The target is an excisionase family DNA-binding protein from Selenomonas, shown here as a sequence that may be only one domain of the whole protein.

Target sequence: MSKECDVLIMDDADRLLSVAEVATRMRTTQPFVRELIVCGFLGAISFGKNRRVPKSELNRFFSQYLGEDLPELLAERIAQREGCVGGGVFGVGRG

The binder is a minibinder of 88 residues, and its helices 2 and 3 face the target.

Starting binder sequence: SSAERKIERIRAIIREALREARGNRVYAGYFYIARRNLEYVVEGGLDEDDLKDQLDFLRMIRERVRSDPRLARKAEEMMRLVRELLAQ

Predicted structure:
């Protein structure tokens, strides 16, 4: 009896959430969550093409970025990466 | 036929938006992400669920750049084009 209670408690903390479930909890879109994972803001475990986020990792992520504007942070990191390459479509006359 | 034209129009709008967003790294970042997501949708064959996600993402961009009416209008135009793709 006590062992099954212990397992249930541990399973709740390590429950793996899909990208869709994370997006729902964050009230955002799946592309946004995918970018958070790709850019290293949020950790995930890969199962082939599927990504799973441990509930404990989501909780750590929330704690780490409490008070931050995530869309701005993500946009800034992506812009840094694209700006460094100088992508051909970013024509401001400098090349 | 017209789907390829719409995709090319969205690409062109993103290029123009990136030009207009120079000097605002965050705004430029939003349109870079929009470009990455567009190409994901194209590679997936314009899947309906991917198009719906792209539409939702563009709506977030419109709200985030609303202080720049030119960029907000560009996000809105891309949303219209994505809705047209969904109607096909």
């Amino acid at each position: 009896m006590s062992k099954e209670c212990d397992v249930l408690i541990m399973d709740d903390a390590d429950r793996l959430l899909s990208v869709a479930e994370v997006a729902t909890r964050m009230r955002t879109t799946q592309p946004f969550v995918r970018e958070l994972i790709v850019c290293g803001f949020l950790g995930a475990i890969s199962f082939g093409k599927n990504r799973r986020v441990p509930k404990s990792e989501l909780n750590r992520f929330f704690s780490q970025y409490l008070g931050e504007d995530l869309p701005e942070l993500l946009a800034e990191r992506i812009a840094q990466r694209e700006g460094c390459v100088g992508g051909g479509v970013f024509g401001v006359g400098r090349g | 036929s017209s789907a390829e034209r719409k995709i090319e129009r969205i690409r062109a709008i993103i290029r123009e938006a990136l030009r207009e967003a120079r000097g605002n790294r965050v705004y430029a970042g939003y349109f870079y992400i929009a470009r990455r997501n567009l190409e994901y949708v194209v590679e997936g064959g314009l899947d309906e669920d991917d198009l719906k996600d792209q539409l939702d993402f563009l709506r977030m961009i419109r709200e985030r750049v609303r202080s720049d009416p030119r960029l907000a209008r560009k996000a809105e135009e891309m949303m219209r084009l994505v809705r047209e793709l969904l109607a096909q």

The structures and the effects of every sequence change described here are inferred with a structure prediction model; none is measured.

The site lies mainly on two target helices, one carrying Gln30, Pro31, Phe32, Arg34, Glu35 and Val38, the other running from Pro71 to Glu82, with loop residues such as Thr29, Lys49 and Phe90 at its edges. It mixes apolar surface (Pro31, Phe32, Pro71, Leu74, Ala75, Ile78, Ala79) with acidic side chains (Glu35, Glu72, Glu76, Glu82). In the starting binder, Tyr30, Tyr32 and Ile33 of helix 2 cover much of the apolar surface, while Arg35 and Arg36 form salt bridges with target Glu82 and Glu35. On helix 3, Asp53 sits against target Pro31, Met60 against Phe32, and Arg64 pairs with Asp69.

Each trial is compared with the reference, the best design so far, which at first is the starting binder. Mutations are carried forward only when the variant is predicted to be better than the reference.

Trial 1 tests F57K, on helix 3 of the binder. The F57K variant will presumably show predicted binding on par with the reference, which stays unchanged. Phe57 makes only light contact with target Thr29 and Phe32; Lys57 keeps a light touch on Thr29 and loses Phe32. The aromatic ring contributes little here to begin with, which probably explains why a charged, flexible side chain can replace it at no predicted cost.

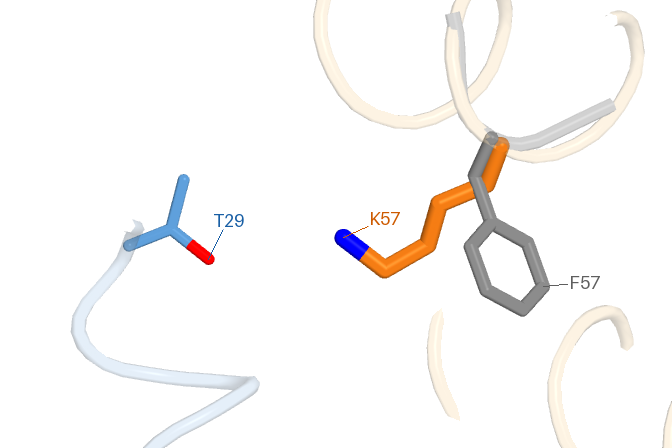
Close-up of F57K near target Thr29, with the old side chain gray, the new one orange and the target blue, the old binder being laid onto the new pose. Throughout, dashed lines are the polar contacts of just the one model drawn; the description keeps to bonds found in a majority of the models.

Trial 2 tests Y30H, on helix 2. The binder with Y30H is predicted to match the reference, and the mutation is not carried forward. Tyr30 lies against target Pro71 and Ala75, and His30 covers the same two residues. Elsewhere, binder Asn37 now reaches Pro31 and Asp53 forms a hydrogen bond with Gln30. A likely reason for the even result is that histidine, also a flat aromatic side chain, preserves the original contact.

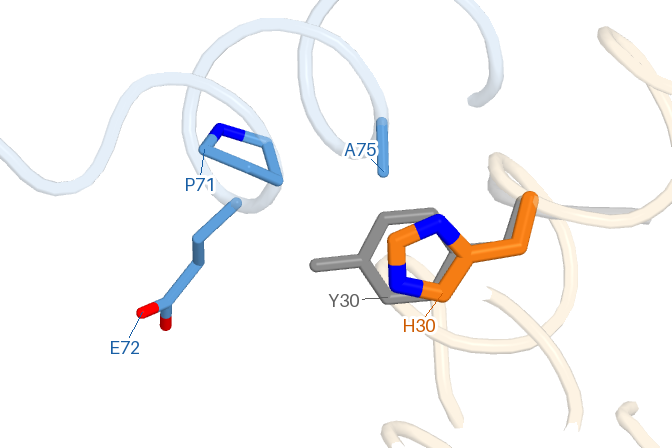
Close-up of Y30H beside target Pro71, Glu72 and Ala75.

Trial 3 combines R15K/R25M/D53Y, which fall on helices 1, 2 and 3 respectively. On the matter of R15K/R25M/D53Y, predicted binding suffers, and the reference stands. Residue 15 has no lasting contact with the target as either arginine or lysine. Met25 touches the same residues as Arg25, namely Glu76, Ala79 and Gln80, but without a positive charge to offer the glutamate. Tyr53 leaves Pro31, where Asp53 rests, and sits against Thr29 instead. The lost charge at position 25 and the larger side chain at position 53 are both possible causes, and this trial cannot separate them.

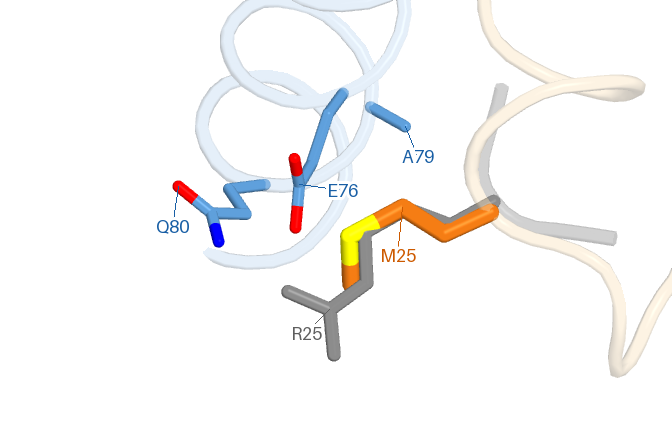
Close-up of R25M beside target Glu76, Ala79 and Gln80.

Trial 4 tests R35K, on helix 2. The interaction between the target and the R35K variant is predicted to be unaffected, so the reference is kept. Arg35 forms a salt bridge with target Glu82. Lys35 carries the same charge but has no lasting contact in the model, while Asn37 gains one with Pro31. The salt bridge therefore seems to add little to the predicted binding, perhaps because it is exposed to water.

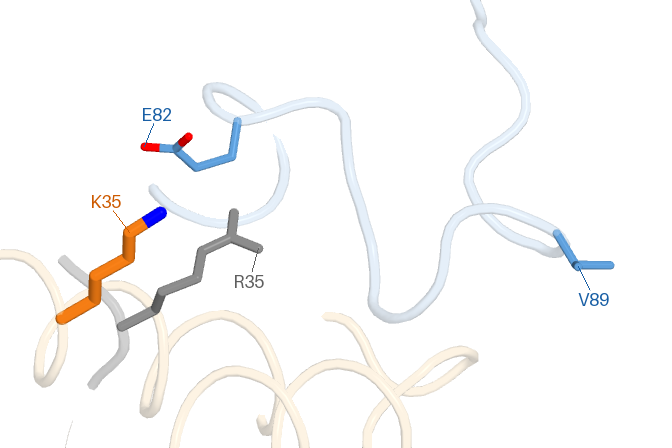
Close-up of R35K with target Glu82 and Val89.

Trial 5 combines Y32R/R35Y on helix 2 with F57Y on helix 3. In the presence of Y32R/R35Y/F57Y, predicted binding to the target appears diminished, and none of the three is kept. Tyr32 lies over target Ile78, Ala79 and Glu82. Arg32 keeps Ile78 and Glu82, reaches Phe90 and forms a salt bridge with Glu82, but leaves Ala79. Tyr35 loses the bridge that Arg35 makes with Glu82, and Tyr57 touches Thr29 and Phe32 as lightly as Phe57 does. Since R35K loses the same bridge without a predicted penalty, that loss alone is a poor explanation. Replacing an aromatic side chain with a charged one at position 32 may contribute, but the trial does not isolate it.

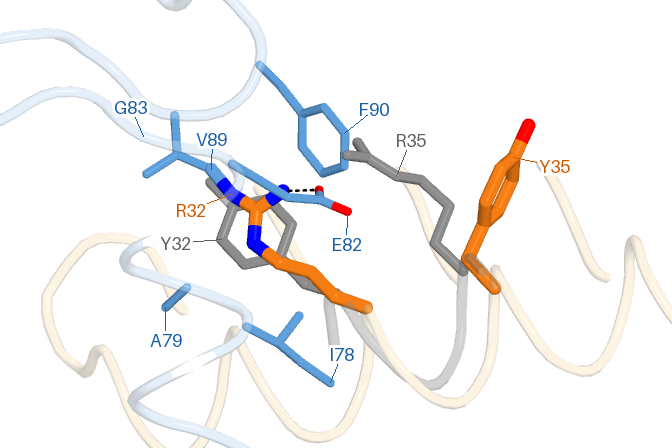
Close-up of Y32R and R35Y around target Ile78, Ala79, Glu82, Gly83, Val89 and Phe90.

Trial 6 returns to position 30 with Y30L. The predicted affinity conferred by Y30L trails that of the reference, which remains in place. Tyr30 spans target Pro71 and Ala75, whereas Leu30 holds on to Ala75 only. Leucine is apolar but smaller than tyrosine and not aromatic, so it probably covers too little of this surface. The comparison with Y30H fits this reading, since histidine retains both contacts and is predicted to bind equally well.

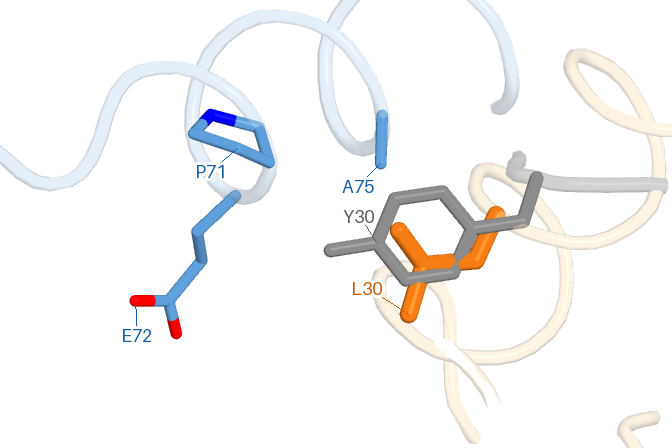
Close-up of Y30L beside target Pro71, Glu72 and Ala75.

Trial 7 tests V26R, near the start of helix 2. The V26R variant will presumably show weaker predicted binding than the reference, and valine is retained. Val26 rests against target Glu72. Arg26 stays against the same residue and adds a salt bridge to it, while Asn37 gains contact with Pro31 and Asp53 a hydrogen bond with Gln30. On contacts alone the variant looks richer, so they do not explain the result. One possibility is that a long, charged side chain fits less well here than a compact apolar one.

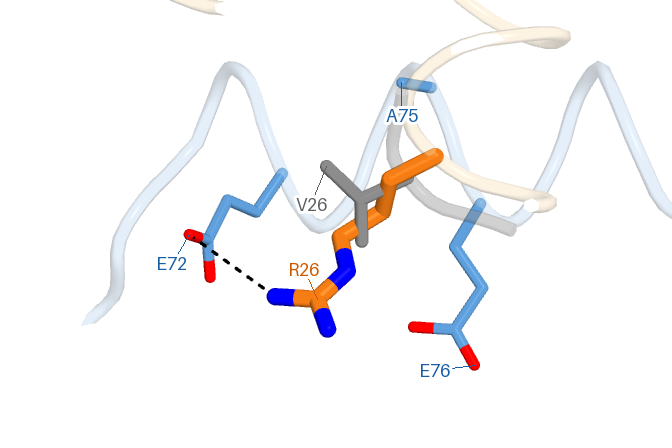
Close-up of V26R with target Glu72, Ala75 and Glu76.

Trial 8 combines A3S on helix 1, N37S on helix 2 and D53N on helix 3. The binder with A3S/N37S/D53N is predicted to outbind the reference, so all three mutations are carried forward together. Residue 3 has no lasting target contact before or after. Asn37 only grazes Pro31 and Glu35, while the smaller Ser37 settles against Pro31. Asp53 lies against Pro31, and Asn53 moves to Gln30. Phe57 also gains contact with Thr29. Asparagine is neutral and polar like the glutamine it faces, which may help, but the gain belongs to the set and cannot be assigned to one member.

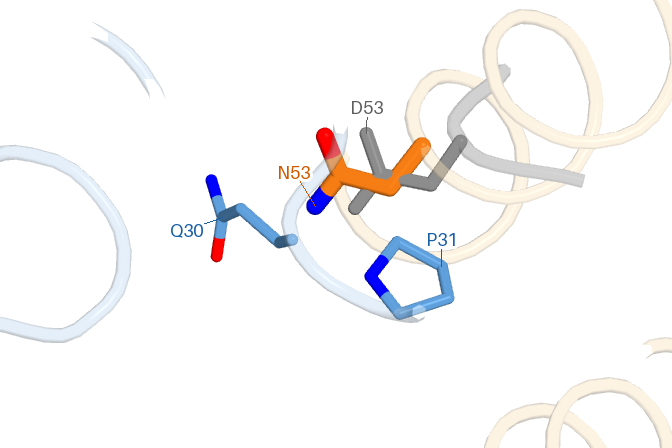
Close-up of D53N beside target Gln30 and Pro31.

Trial 9 tests L18M, on helix 1. On the matter of L18M, predicted binding improves, and Met18 joins the reference. Neither Leu18 nor Met18 has a lasting contact with the target, yet the binder as a whole shifts its position. Arg25 gains a salt bridge with Glu72 and contacts with Ala75 and Glu76. In exchange, Tyr30 leaves Ala75, Tyr32 leaves Ala79, and Arg35 loses its bridge to Glu82. Any benefit must be indirect, perhaps through the new placement of Arg25 among acidic residues; the contacts do not show how residue 18 causes the shift.

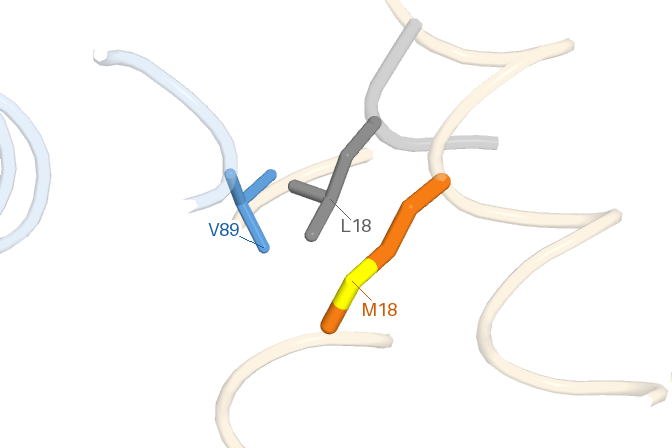
Close-up of L18M, with target Val89 drawn.

Trial 10 combines Y32A on helix 2 with N53Q/D56L on helix 3. The interaction between the target and the Y32A/N53Q/D56L variant is predicted to be unaffected, and the reference keeps its residues. Tyr32 covers Ile78 and Glu82 and hydrogen-bonds to the latter; Ala32 only brushes both. Gln53 still touches Gln30, bonding now to its backbone, and adds Pro31. Leu56, like Asp56, makes slight contact with Thr29. The binder shifts again: Tyr30 regains Ala75, and Arg35 and Arg64 bridge Glu82 and Asp69, while Arg25 loses Glu72 and Ala75 and Val26 loses Pro71. These gains may offset the losses, including the one at position 32, so the trial does not show that alanine alone is harmless there.

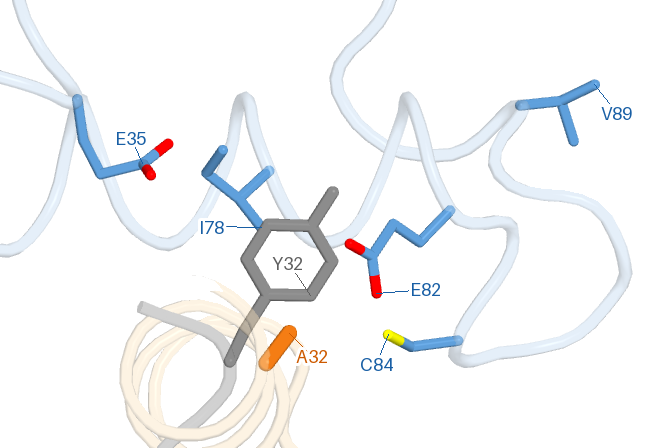
Close-up of Y32A around target Glu35, Ile78, Glu82, Cys84 and Val89.

Trial 11 tests R59E, on helix 3. In the presence of R59E, predicted binding to the target appears unaffected, and Arg59 stays. Neither side chain has a lasting contact with the target. Ile33 loses Leu74 and Arg36 loses its packing against Glu35, without visible consequence for the predicted outcome. Even a full reversal of charge seems to matter little here, presumably because the residue lies away from the interface.

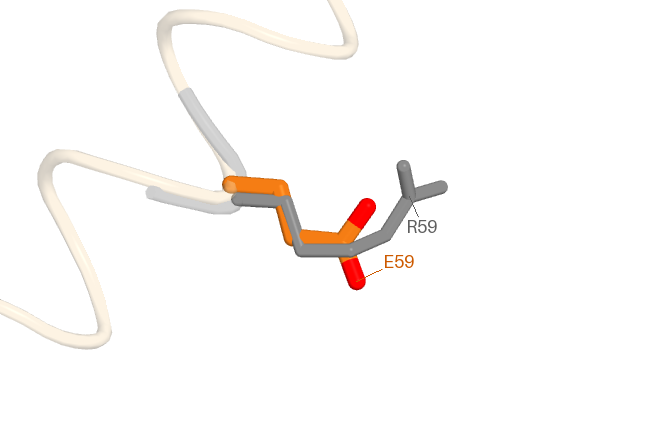
Close-up of R59E, where no target residue is near enough to be drawn.

Trial 12 tests A28Y, on helix 2. The predicted affinity conferred by A28Y trails that of the reference by a wide margin, and alanine is kept. Ala28 is only in slight contact with target Phe90, whereas Tyr28 sits against Cys84 and the whole binder moves. Tyr30 gains Glu72 and Ala75, and Ile33 gains Phe32, but Arg25 loses its salt bridge with Glu72 and its contact with Ala75, and Val26 loses Pro71. The likely cause is size: a bulky ring where a small side chain sits close to the target probably forces the binder out of place.

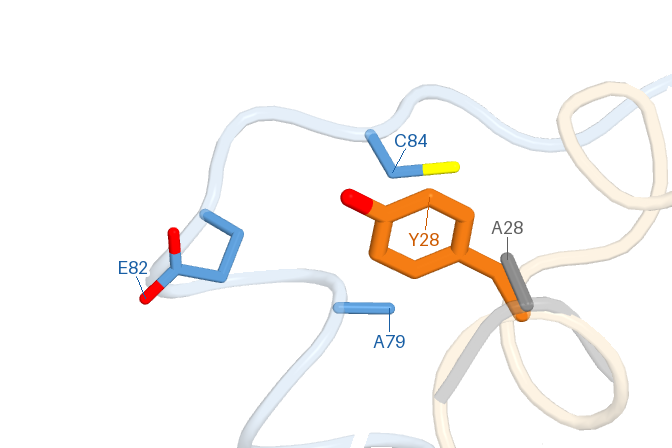
Close-up of A28Y near target Ala79, Glu82 and Cys84, with the old binder laid onto the new pose.

Trial 13 tests G29A, the next residue along helix 2. The G29A variant is predicted to show stronger binding than the reference, and Ala29 is carried forward. Gly29 touches target Ile78 and Phe90 only lightly, while Ala29 rests against Ala75. Ile33 gives up Leu74 in the process. Alanine adds a single small apolar group, which probably suits this apolar patch without demanding much room.

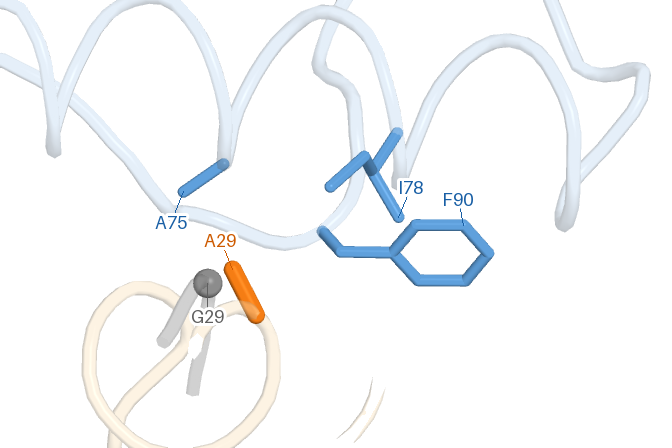
Close-up of G29A beside target Ala75, Ile78 and Phe90.

Trial 14 tests R36E, in the middle of the helix 2 interface. The binder with R36E is predicted to underperform the reference by a large margin, and arginine is retained. Arg36 lies along target Glu35 and forms a salt bridge with it; Glu36 turns up against Pro31 instead. The binder shifts, with Ala29 gaining Ile78 and Phe90 and Tyr30 gaining Ala75, while Val26 loses Pro71 and Glu72 and Tyr32 loses its packing on Glu82. The most plausible reason is charge: a glutamate facing Glu35 replaces attraction with repulsion.

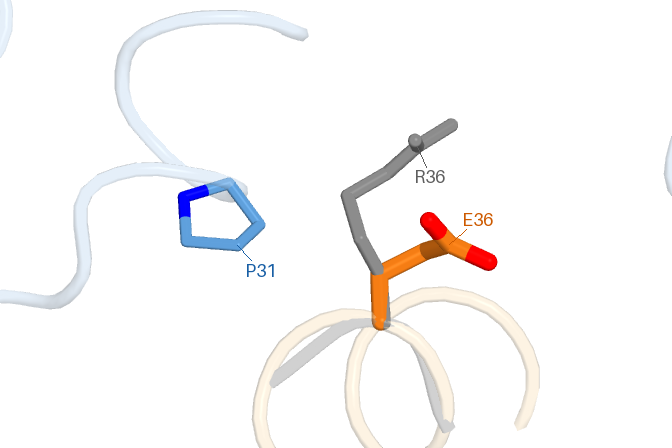
Close-up of R36E with target Pro31, the old binder being laid onto the new pose.

Trial 15 combines Y32M/R36I/Y40W, all on helix 2. On the matter of Y32M/R36I/Y40W, predicted binding suffers badly, and the reference is unchanged. Met32 still covers Ile78 and Glu82 but lacks tyrosine's hydrogen bond to Glu82. Ile36 has only slight contact with Glu35 and Arg81, and the salt bridge to Glu35 is gone. Trp40 keeps Arg34 but loses Lys49, which Tyr40 also touches. Ile33 gains Pro31. The uncharged side chain at position 36 is a likely contributor, given the result for R36E, though the three mutations are not separated.

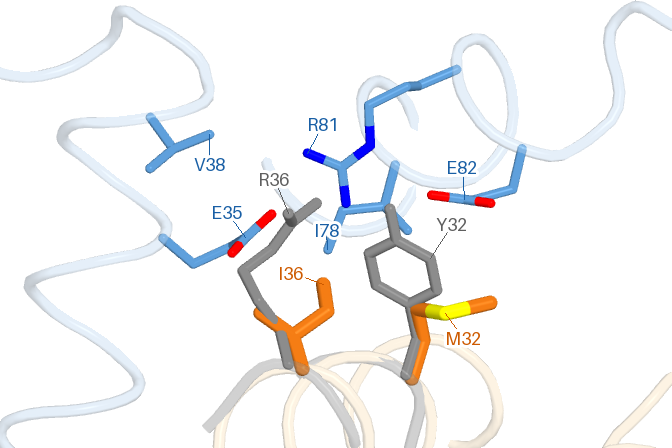
Close-up of Y32M and R36I around target Glu35, Val38, Ile78, Arg81 and Glu82.

Trial 16 combines Y32L/R36P on helix 2 with D50P on helix 3. The interaction between the target and the Y32L/R36P/D50P variant is predicted to suffer severely, and all three mutations are dropped. The model cannot place this variant reliably, so its new contacts are not worth reading. What the reference stands to lose is clear: the hydrogen bond from Tyr32 to Glu82, the salt bridge from Arg36 to Glu35, and another from Asp50 to Lys49. Both prolines also remove a charge, and proline within a helix tends to disrupt it, so several causes may act together.

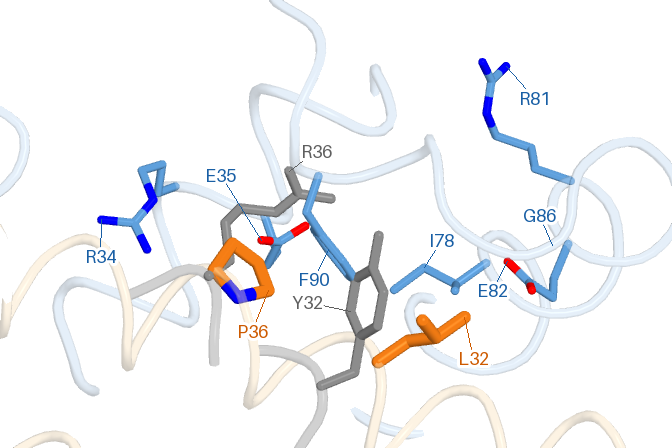
Close-up of Y32L and R36P around target Arg34, Glu35, Ile78, Arg81, Glu82, Gly86 and Phe90.

Trial 17 tests R36Y on its own. In the presence of R36Y, predicted binding to the target appears greatly diminished, and Arg36 stays. Once more the model finds no dependable placement for the variant, so only the old contacts can be discussed. Tyrosine is large and can form hydrogen bonds, but it has no positive charge with which to answer Glu35. That missing charge is the simplest explanation, and it agrees with the other replacements at this position.

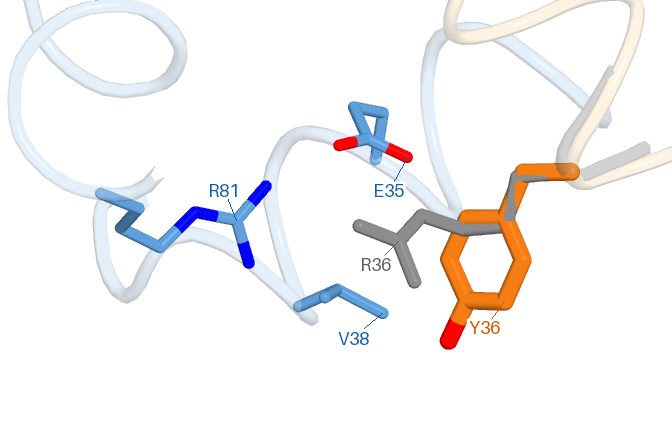
Close-up of R36Y with target Glu35, Val38 and Arg81, the variant being laid onto the earlier design's pose.

Trial 18 tests Y32F, on helix 2. The predicted affinity conferred by Y32F equals that of the reference, and tyrosine is kept. Phe32 covers Ile78 and Glu82 just as Tyr32 does but loses the hydrogen bond to Glu82, while Phe57 gains contact with target Phe32. The aromatic ring probably matters more than the hydroxyl group at this position, since the polar contact disappears at no predicted cost.

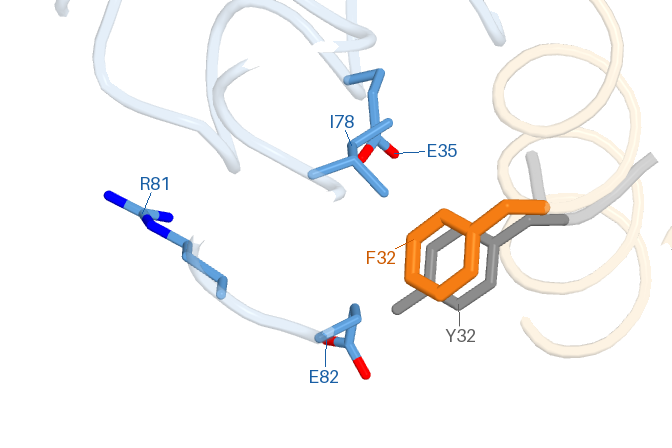
Close-up of Y32F beside target Glu35, Ile78, Arg81 and Glu82.

The best design overall is therefore the one reached in trial 13, which differs from the starting binder by A3S/L18M/G29A/N37S/D53N and is predicted to bind far better than it.

Final binder sequence: SSSERKIERIRAIIREAMREARGNRVYAAYFYIARRSLEYVVEGGLDEDDLKNQLDFLRMIRERVRSDPRLARKAEEMMRLVRELLAQ

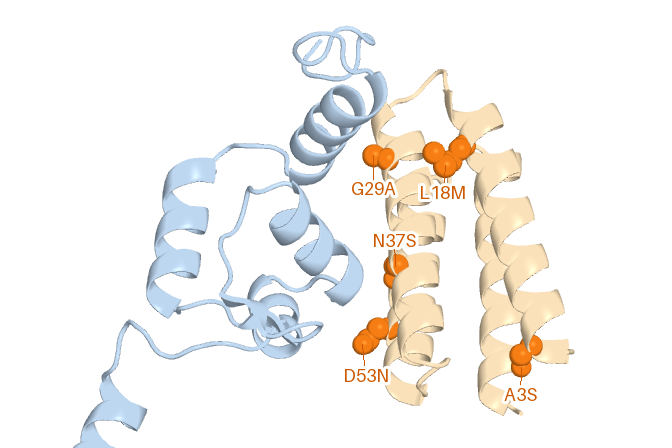
The whole final complex, with the target pale blue, the binder pale orange and the side chains that differ from the starting binder shown as orange spheres.

Taken together, the predictions favor a binder whose helix 2 supplies most of the interface. Position 36 makes the clearest demand: it needs arginine opposite target Glu35. Glutamate and tyrosine are each predicted to be far worse alone, and isoleucine and proline appear only in sets that are far worse. Position 30 favors a flat aromatic side chain over Pro71 and Ala75; histidine serves as well as tyrosine, and leucine does not. Position 32 accepts phenylalanine or tyrosine over Ile78 and Glu82, while the other residues tried there come only in combinations and remain unresolved.

Small side chains suit the stretch closest to the target. Position 29 gains from alanine, position 28 does not tolerate tyrosine, and position 26 favors valine over arginine. On helix 3, asparagine at position 53 beside Gln30 belongs to a favorable set, together with serine at position 37 beside Pro31, but the effect of neither is isolated. Tyr40 and Asp50, which meet Lys49, are worth keeping as a precaution, since they are altered only within sets that fail for possibly other reasons.

The main things to avoid are the loss of positive charge opposite Glu35 and added bulk at position 28. An extra salt bridge is no guarantee either: the one gained by V26R accompanies weaker predicted binding, and the one lost by R35K carries no predicted cost. Finally, L18M shows that a residue without target contact can still matter in the predictions, apparently by changing how the whole binder sits.